A sheet of β-strands poses a mixed chemical problem: its face presents both oily and polar side chains, while any exposed edge offers backbone groups that need precisely placed hydrogen-bond partners. Here a nanobody meets such a site on a transposase IS200-like domain-containing protein from Cytophaga hutchinsonii. All structures and binding effects are computed estimates that only experiments could confirm.

The target sequence is: MIFLPGEFYHVYNRGNNKQLIFLENDNYIYFLQKMKKEIAAIADIAAYCLMPNHYHIILYVREDTDENKSKILSRKLGTLQSSYAQGMNKRYGTVDLYFNKK

The starting nanobody is: DVQLVESGGGLVQAGGSLRLSCAASGFTFRDYAMYWGRQAPGKGREWVSGIFPYGGSTAYASSVKGRFTISRDNAKNTLYLQMNNLKPEDTALYYCVKDSGLPGGSGYYAVGFEYWGQGTQVTVSS

Predicted starting complex, target first:
Amino acid sequence: MIFLPGEFYHVYNRGNNKQLIFLENDNYIYFLQKMKKEIAAIADIAAYCLMPNHYHIILYVREDTDENKSKILSRKLGTLQSSYAQGMNKRYGTVDLYFNKK
Amino acid sequence: DVQLVESGGGLVQAGGSLRLSCAASGFTFRDYAMYWGRQAPGKGREWVSGIFPYGGSTAYASSVKGRFTISRDNAKNTLYLQMNNLKPEDTALYYCVKDSGLPGGSGYYAVGFEYWGQGTQVTVSS
Repeated sequence: MIFLPGEFYHVYNRGNNKQLIFLENDNYIYFLQKMKKEIAAIADIAAYCLMPNHYHIILYVREDTDENKSKILSRKLGTLQSSYAQGMNKRYGTVDLYFNKK
Repeated sequence: DVQLVESGGGLVQAGGSLRLSCAASGFTFRDYAMYWGRQAPGKGREWVSGIFPYGGSTAYASSVKGRFTISRDNAKNTLYLQMNNLKPEDTALYYCVKDSGLPGGSGYYAVGFEYWGQGTQVTVSS
């Protein structure tokens, strides 16, 4: 899918097998930091709702977004999830924090 | 056919309250996230608030958090926005917005906003 310039998008996912994404308050902060790092440079974050087992992000795709920036945004959304999951698994010594796949 | 009809706008003094309604038809209302958006004269569209299906999670733009409350009545297919402590900066045409659908197995590739109502005017005088 290509993100169209000047449009809003609802980005959603949850933990695999309904597992928790967030175990304690510092995890929410960690996710938000990664979200800002990966996304804010290329899209506007209008809102978010982080729940223990799923998240919602409302993005505004900037007017100057071309096809290349649209592909980068798509990749950055994937990187957000994978890097968060890797950090959580390393911090807690857990295996198997995975977001639902395509 | 999807239809979204907003009502409840009007002229109100700063500090006042209004309650907006959106009558929805043409889709299974309870299954979709619903939003309020607004557009002030000479400005771009702004996302104001959202309510998600199944459990009713809500989110707010920072400019309205604590003053506005979004709610839904799934039995009446109606979305609401309670606006309290209104400010002149809240003056805008307010739109009801239907999410275009849930992602088909990928939650981080977004669903676009495809259905915007005609809007209801809110004017807040100082």

Numbering is sequential along each chain, with no antibody scheme. Each step makes replacements in the parent, the best nanobody so far.

The first step is D99L in CDR3, where the aspartate hydrogen-bonds to target H10 and rests against it. The predicted verdict is strongly destabilizing for binding, and no reliable pose emerges. Leucine is similar in size but cannot hydrogen-bond, which suggests that the polar contact matters.

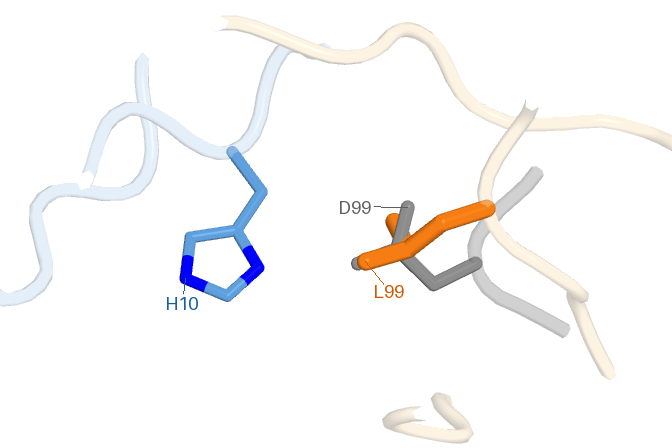
D99L is shown with target H10, with the old side chain in gray, the new one in orange and the target in blue. Dashes in these pictures mark polar contacts in a single prediction; the text follows the consensus of the predictions, so the two can differ.

Next, D99H revisits that partner of target H10, together with Y109F at a CDR3 residue with no steady contact. Predicted affinity decreases sharply, and the model cannot place the nanobody with confidence. Histidine may be a poor substitute for a carboxylate, though the two replacements cannot be separated.

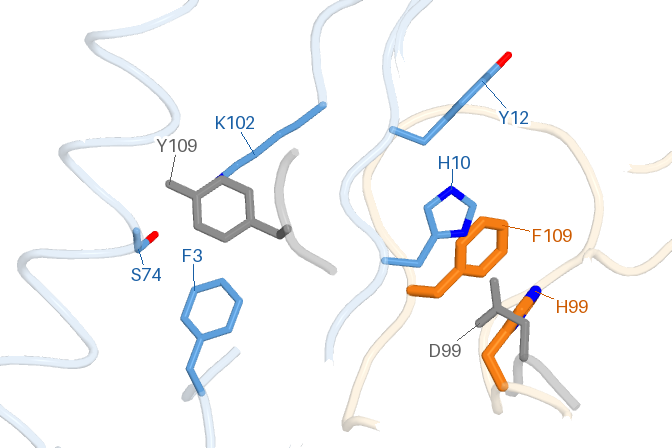
D99H and Y109F, laid onto the parent's pose, appear with target F3, H10, Y12 and K102.

F52Y alters a CDR2 ring lying against target H10 and H56, while G107K alters a CDR3 glycine that grazes target Y12 and N13. After these replacements, predicted affinity is much lower, with no trustworthy pose. Either the added hydroxyl or the long, charged lysine could be hard to accommodate.

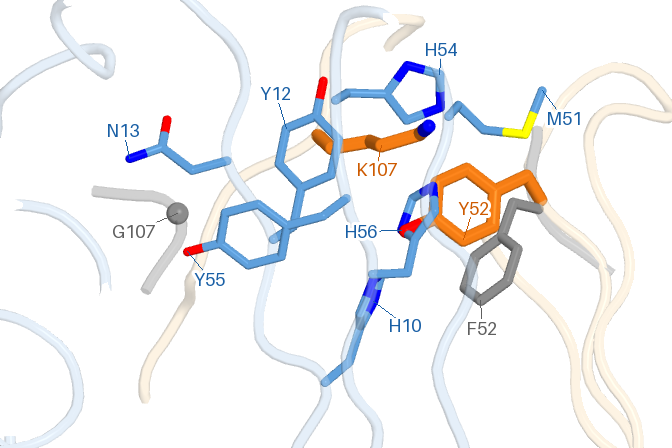
F52Y and G107K, laid onto the parent's pose, appear with target H10, Y12, N13 and H56.

Y35S is paired with F52H. The CDR1 tyrosine hydrogen-bonds to target H10 and leans on I58, and the phenylalanine covers target H10 and H56. Modelled engagement wanes drastically, leaving the pose uncertain. Both new side chains are smaller and polar, so the pair probably strips away much of the aromatic cover around target H10.

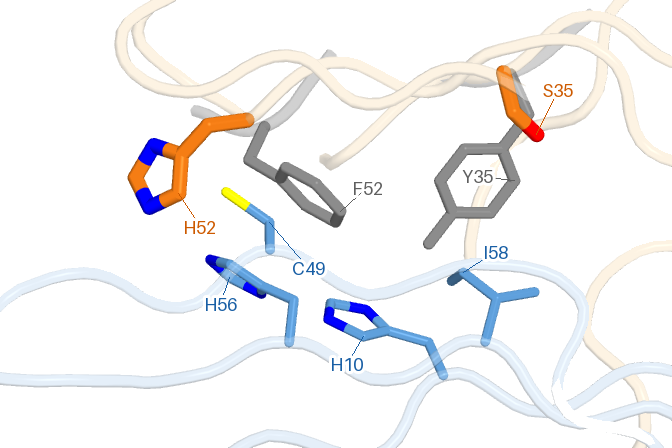
Y35S and F52H, laid onto the parent's pose, appear with target H10, H56 and I58.

G55D puts a side chain on a CDR2 glycine that has no steady contact. The prediction places it above the parent. The aspartate hydrogen-bonds to target H54, while binder S57 now meets target M51 and binder P103 meets target Y12. A carboxylate suits a histidine neighbor, and this one probably adds an anchor without sacrificing another. G55D is carried forward.

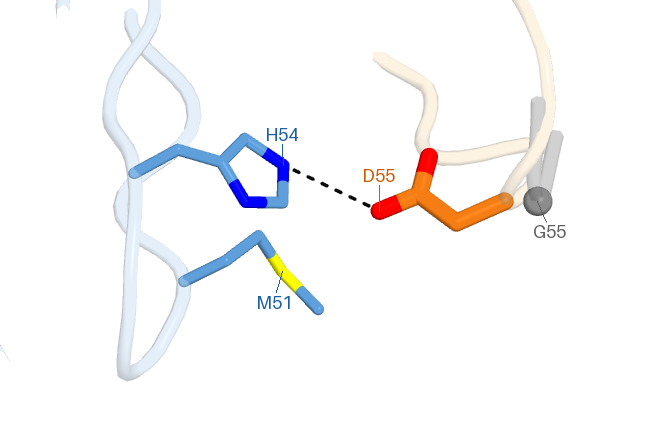
G55D is shown with target M51 and H54.

The next step combines Y35P, A59F, G107R and A110E. Binder Y35 contacts target H10 and I58, A59 in CDR2 brushes target A47 and Y48, G107 makes a backbone hydrogen bond with target K101, and A110 in CDR3 touches target F3. The set is predicted to be severely affinity-reducing and yields no dependable pose. Proline in place of the tyrosine and a charge beside a phenylalanine are both plausible causes.

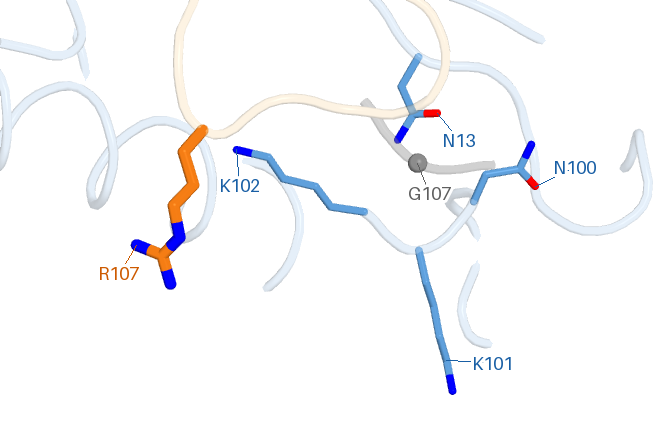
G107R, laid onto the parent's pose, appears with target N13, N100, K101 and K102.

A59L enlarges the alanine near target A47 and Y48, and V111H changes a CDR3 residue whose backbone hydrogen-bonds with target H10. The computed verdict is destabilizing for binding. Leucine reaches target A47, Y48 and C49, and histidine keeps the backbone bond. However, binder S57, D99 and P103 lose their packing against target M51, H10 and Y12, respectively. The added bulk may nudge the loops aside, at a cost that new contacts elsewhere do not repay.

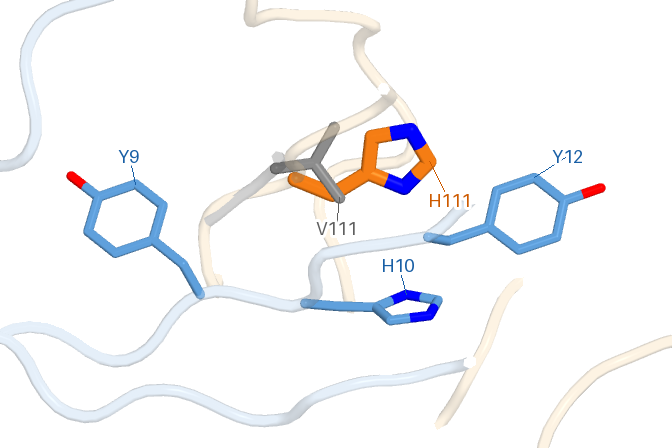
V111H is shown with target Y9, H10 and Y12.

T58S, D99Y, Y108F and A110G come together. Binder T58 in CDR2 skims target C49, D99 bonds to target H10, Y108 in CDR3 lies against target V11, N13, L77 and K102, and A110 touches target F3. Predicted affinity decreases steeply. Serine changes little, but Y99 rests on target H10 without a hydrogen bond, F108 retains only target K102, and G110 no longer reaches target F3. Binder Y109 also loses a backbone bond with target Y12, which G107 picks up, suggesting that CDR3 has slipped.

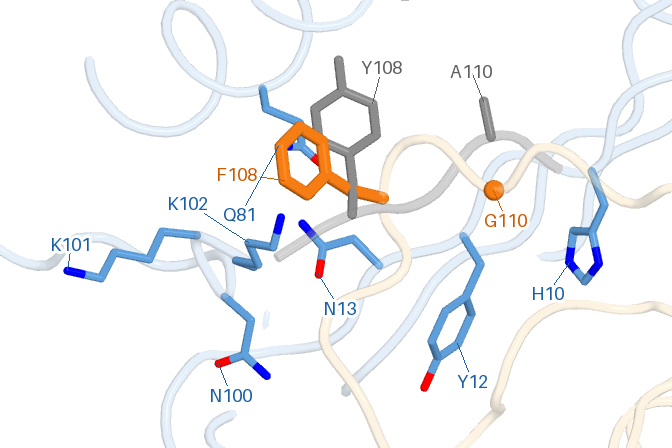
Y108F and A110G are shown with target H10, Y12, N13, Q81 and K102.

D99F, on its own, exchanges the hydrogen-bond partner of target H10 for a nonpolar ring. Afterward, predicted affinity is far lower. The phenylalanine finds no steady contact, and binder P103 leaves target Y12. Taken with the leucine, histidine and tyrosine variants, this points to a need for an acidic group here.

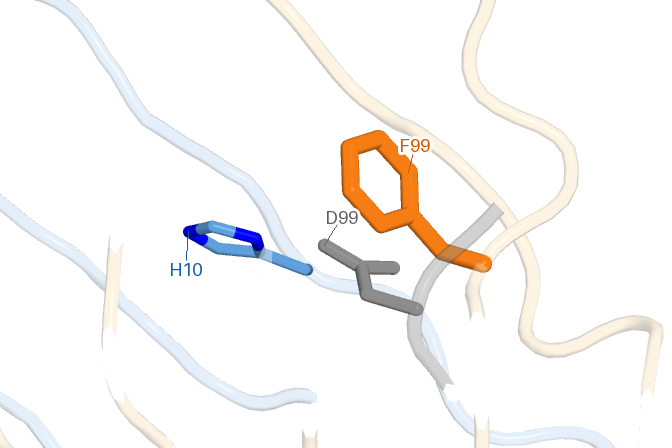
D99F is shown with target H10.

F52Y now appears alone, at a ring that touches target H10, H56 and I58 in this parent. Modelled engagement wanes greatly. Tyrosine keeps the two histidines but loses target I58, and binder P103, Y108 and F113 lose their packing on target Y12, L77 and Y9, respectively. One hydroxyl is therefore enough for a large predicted penalty, perhaps because it has neither room nor a partner.

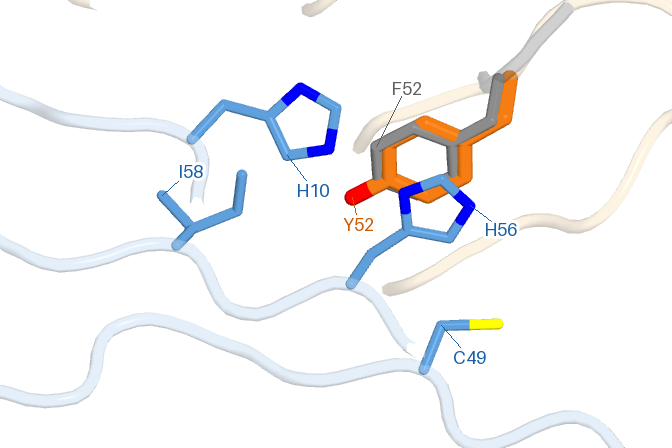
F52Y is shown with target H10, C49, H56 and I58.

V111G and F113L shrink two CDR3 residues, the first backbone-bonded to target H10 and the second resting on target F8 and Y9. The calculation puts the pair above the parent. Glycine preserves the backbone bond. Leucine keeps both aromatic neighbors, reaches target H10 and adds a backbone bond with target F8. Binder S106 and Y108 gain hydrogen bonds to target N100 and N13, although packing on target F3 and L77 is lost. Less bulk may let CDR3 lie closer along the strand, and both replacements are kept.

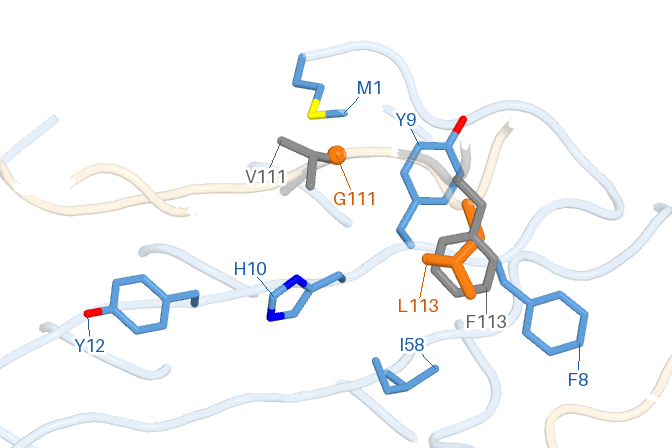
V111G and F113L are shown with target F8, Y9, H10 and Y12.

G105S and G107N change two CDR3 glycines. G105 hydrogen-bonds to target R14, and G107 lightly touches target Y12, N13, R14 and N100. The pair is predicted to be roughly affinity-neutral. Asparagine bonds to target R14 and N16, but serine has no steady contact and binder S106 loses its bond to target N100. Gains and losses seem to cancel, and the parent stays.

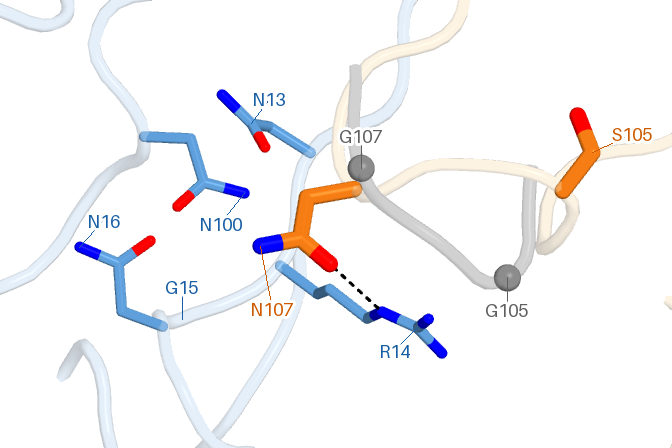
G105S and G107N are shown with target N13, R14, N16 and N100.

F52P replaces the ring now lying on target H56 and I58, while G111D replaces the glycine backbone-bonded to target H10. The predicted verdict is heavily destabilizing for binding, with no credible pose. Proline removes the aromatic surface and aspartate brings charge close to the target strand, so either could be responsible.

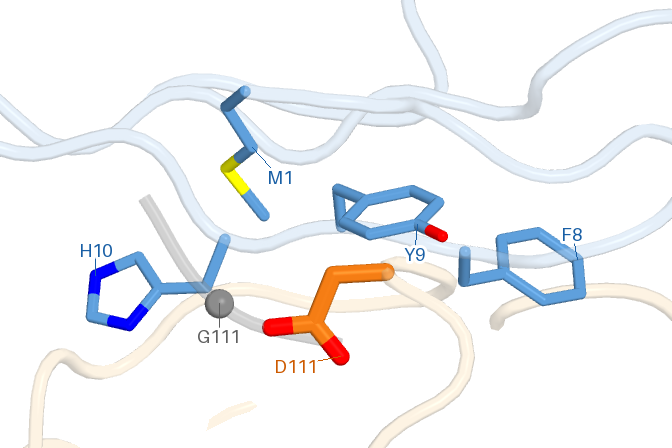
G111D, laid onto the parent's pose, appears with target M1, F8, Y9 and H10.

D99E, P103L, Y108M and A110V all fall in CDR3. Binder D99 bonds to target H10, P103 touches target Y12, Y108 contacts target V11, N13 and K102, and A110 touches target M1. Predicted affinity increases. Glutamate keeps the hydrogen bond, and leucine covers target H10 and Y12. Methionine lies against target V11, L77 and Q81, while valine reaches target M1, F3, Y9 and V11. Bonds to target N13 and N100 disappear, but broader nonpolar packing with the acid retained probably outweighs them. All four are carried forward, with no way to credit one alone.

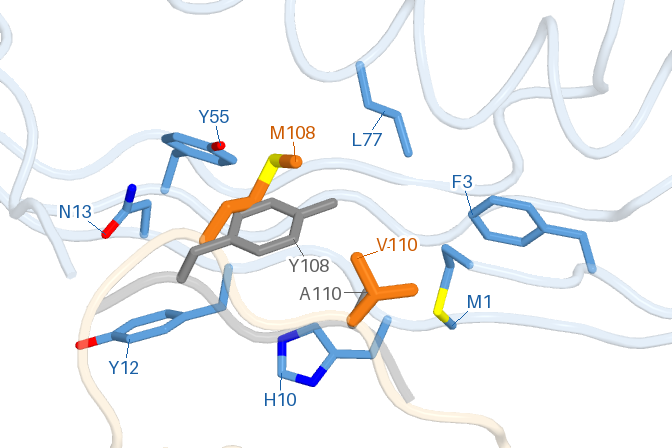
Y108M and A110V are shown with target M1, F3, N13 and L77.

S57N, G105E, G107R and G111P follow. Binder S57 in CDR2 grazes target C49, H54 and H56, the glycines at 105 and 107 sit loosely near target N100 and its surroundings, and G111 is backbone-bonded to target H10. After this set, predicted affinity is much lower. Asparagine packs against target C49 and M51, but the two charged residues make only glancing contacts. P111 loses the backbone bond, and binder Y109 loses its own with target Y12. Proline has no backbone NH to donate, so broken strand pairing is a likely contributor.

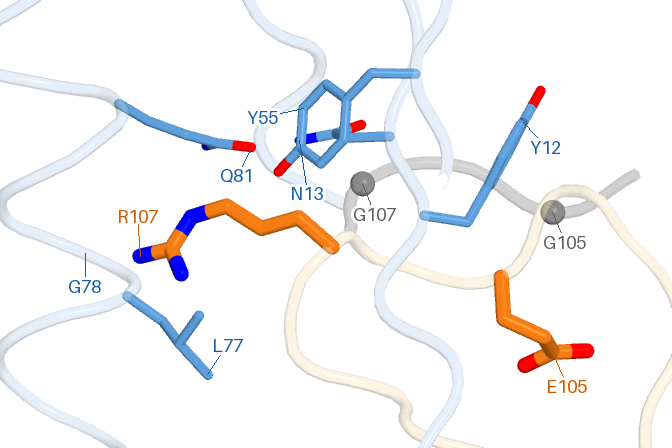
G105E and G107R, with the parent laid onto the new pose, appear with target Y12, N13, L77 and Q81.

F52Q and L113E alter the ring on target H10 and H56 and the leucine that rests on target F8 and Y9 and backbone-bonds with F8. Modelled engagement wanes sharply, and no convincing pose remains. Both put polar groups where nonpolar surfaces sat, probably at a cost in packing and desolvation.

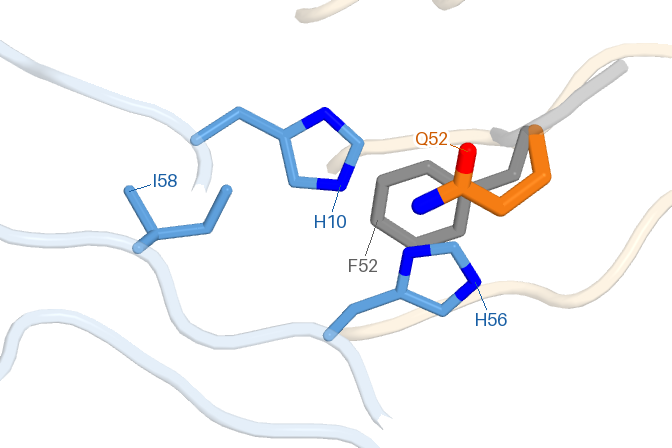
F52Q, laid onto the parent's pose, appears with target H10, H56 and I58.

The best design overall carries G55D, D99E, P103L, Y108M, A110V, V111G and F113L. It is predicted to bind far better than the start, with a confidently modelled interface.

Its sequence is: DVQLVESGGGLVQAGGSLRLSCAASGFTFRDYAMYWGRQAPGKGREWVSGIFPYDGSTAYASSVKGRFTISRDNAKNTLYLQMNNLKPEDTALYYCVKESGLLGGSGMYVGGLEYWGQGTQVTVSS

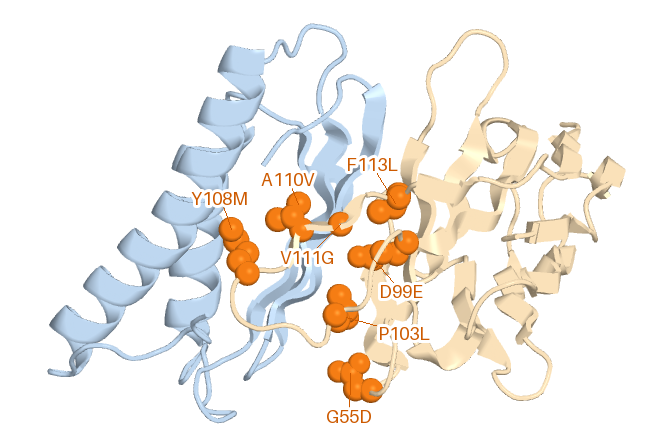
The final complex shows the target in pale blue, the nanobody in pale orange and the changed side chains as orange spheres.

The predictions favor a binder organized around target H10, with an acid at binder position 99, tyrosine at 35 and phenylalanine at 52. A second acid at 55 suits target H54. CDR3 pairs its backbone with the target strand, through Y109 to target Y12, G111 to target H10 and L113 to target F8. Medium-sized nonpolar side chains at binder 103, 108, 110 and 113 are favored, although they were tested only in combinations. In the framework, W47 and W116 cover target F8 and R45 forms a salt bridge with target E7, contacts that no replacement tested.

The predictions argue most clearly against nonpolar residues at binder 99 and even an added hydroxyl at 52. More tentatively, they discourage replacing Y35, putting proline or histidine at 111, and introducing charge at 107, 110, 111 or 113. New contacts appear most useful when they leave the hydrogen bonds and packing around target H10 intact.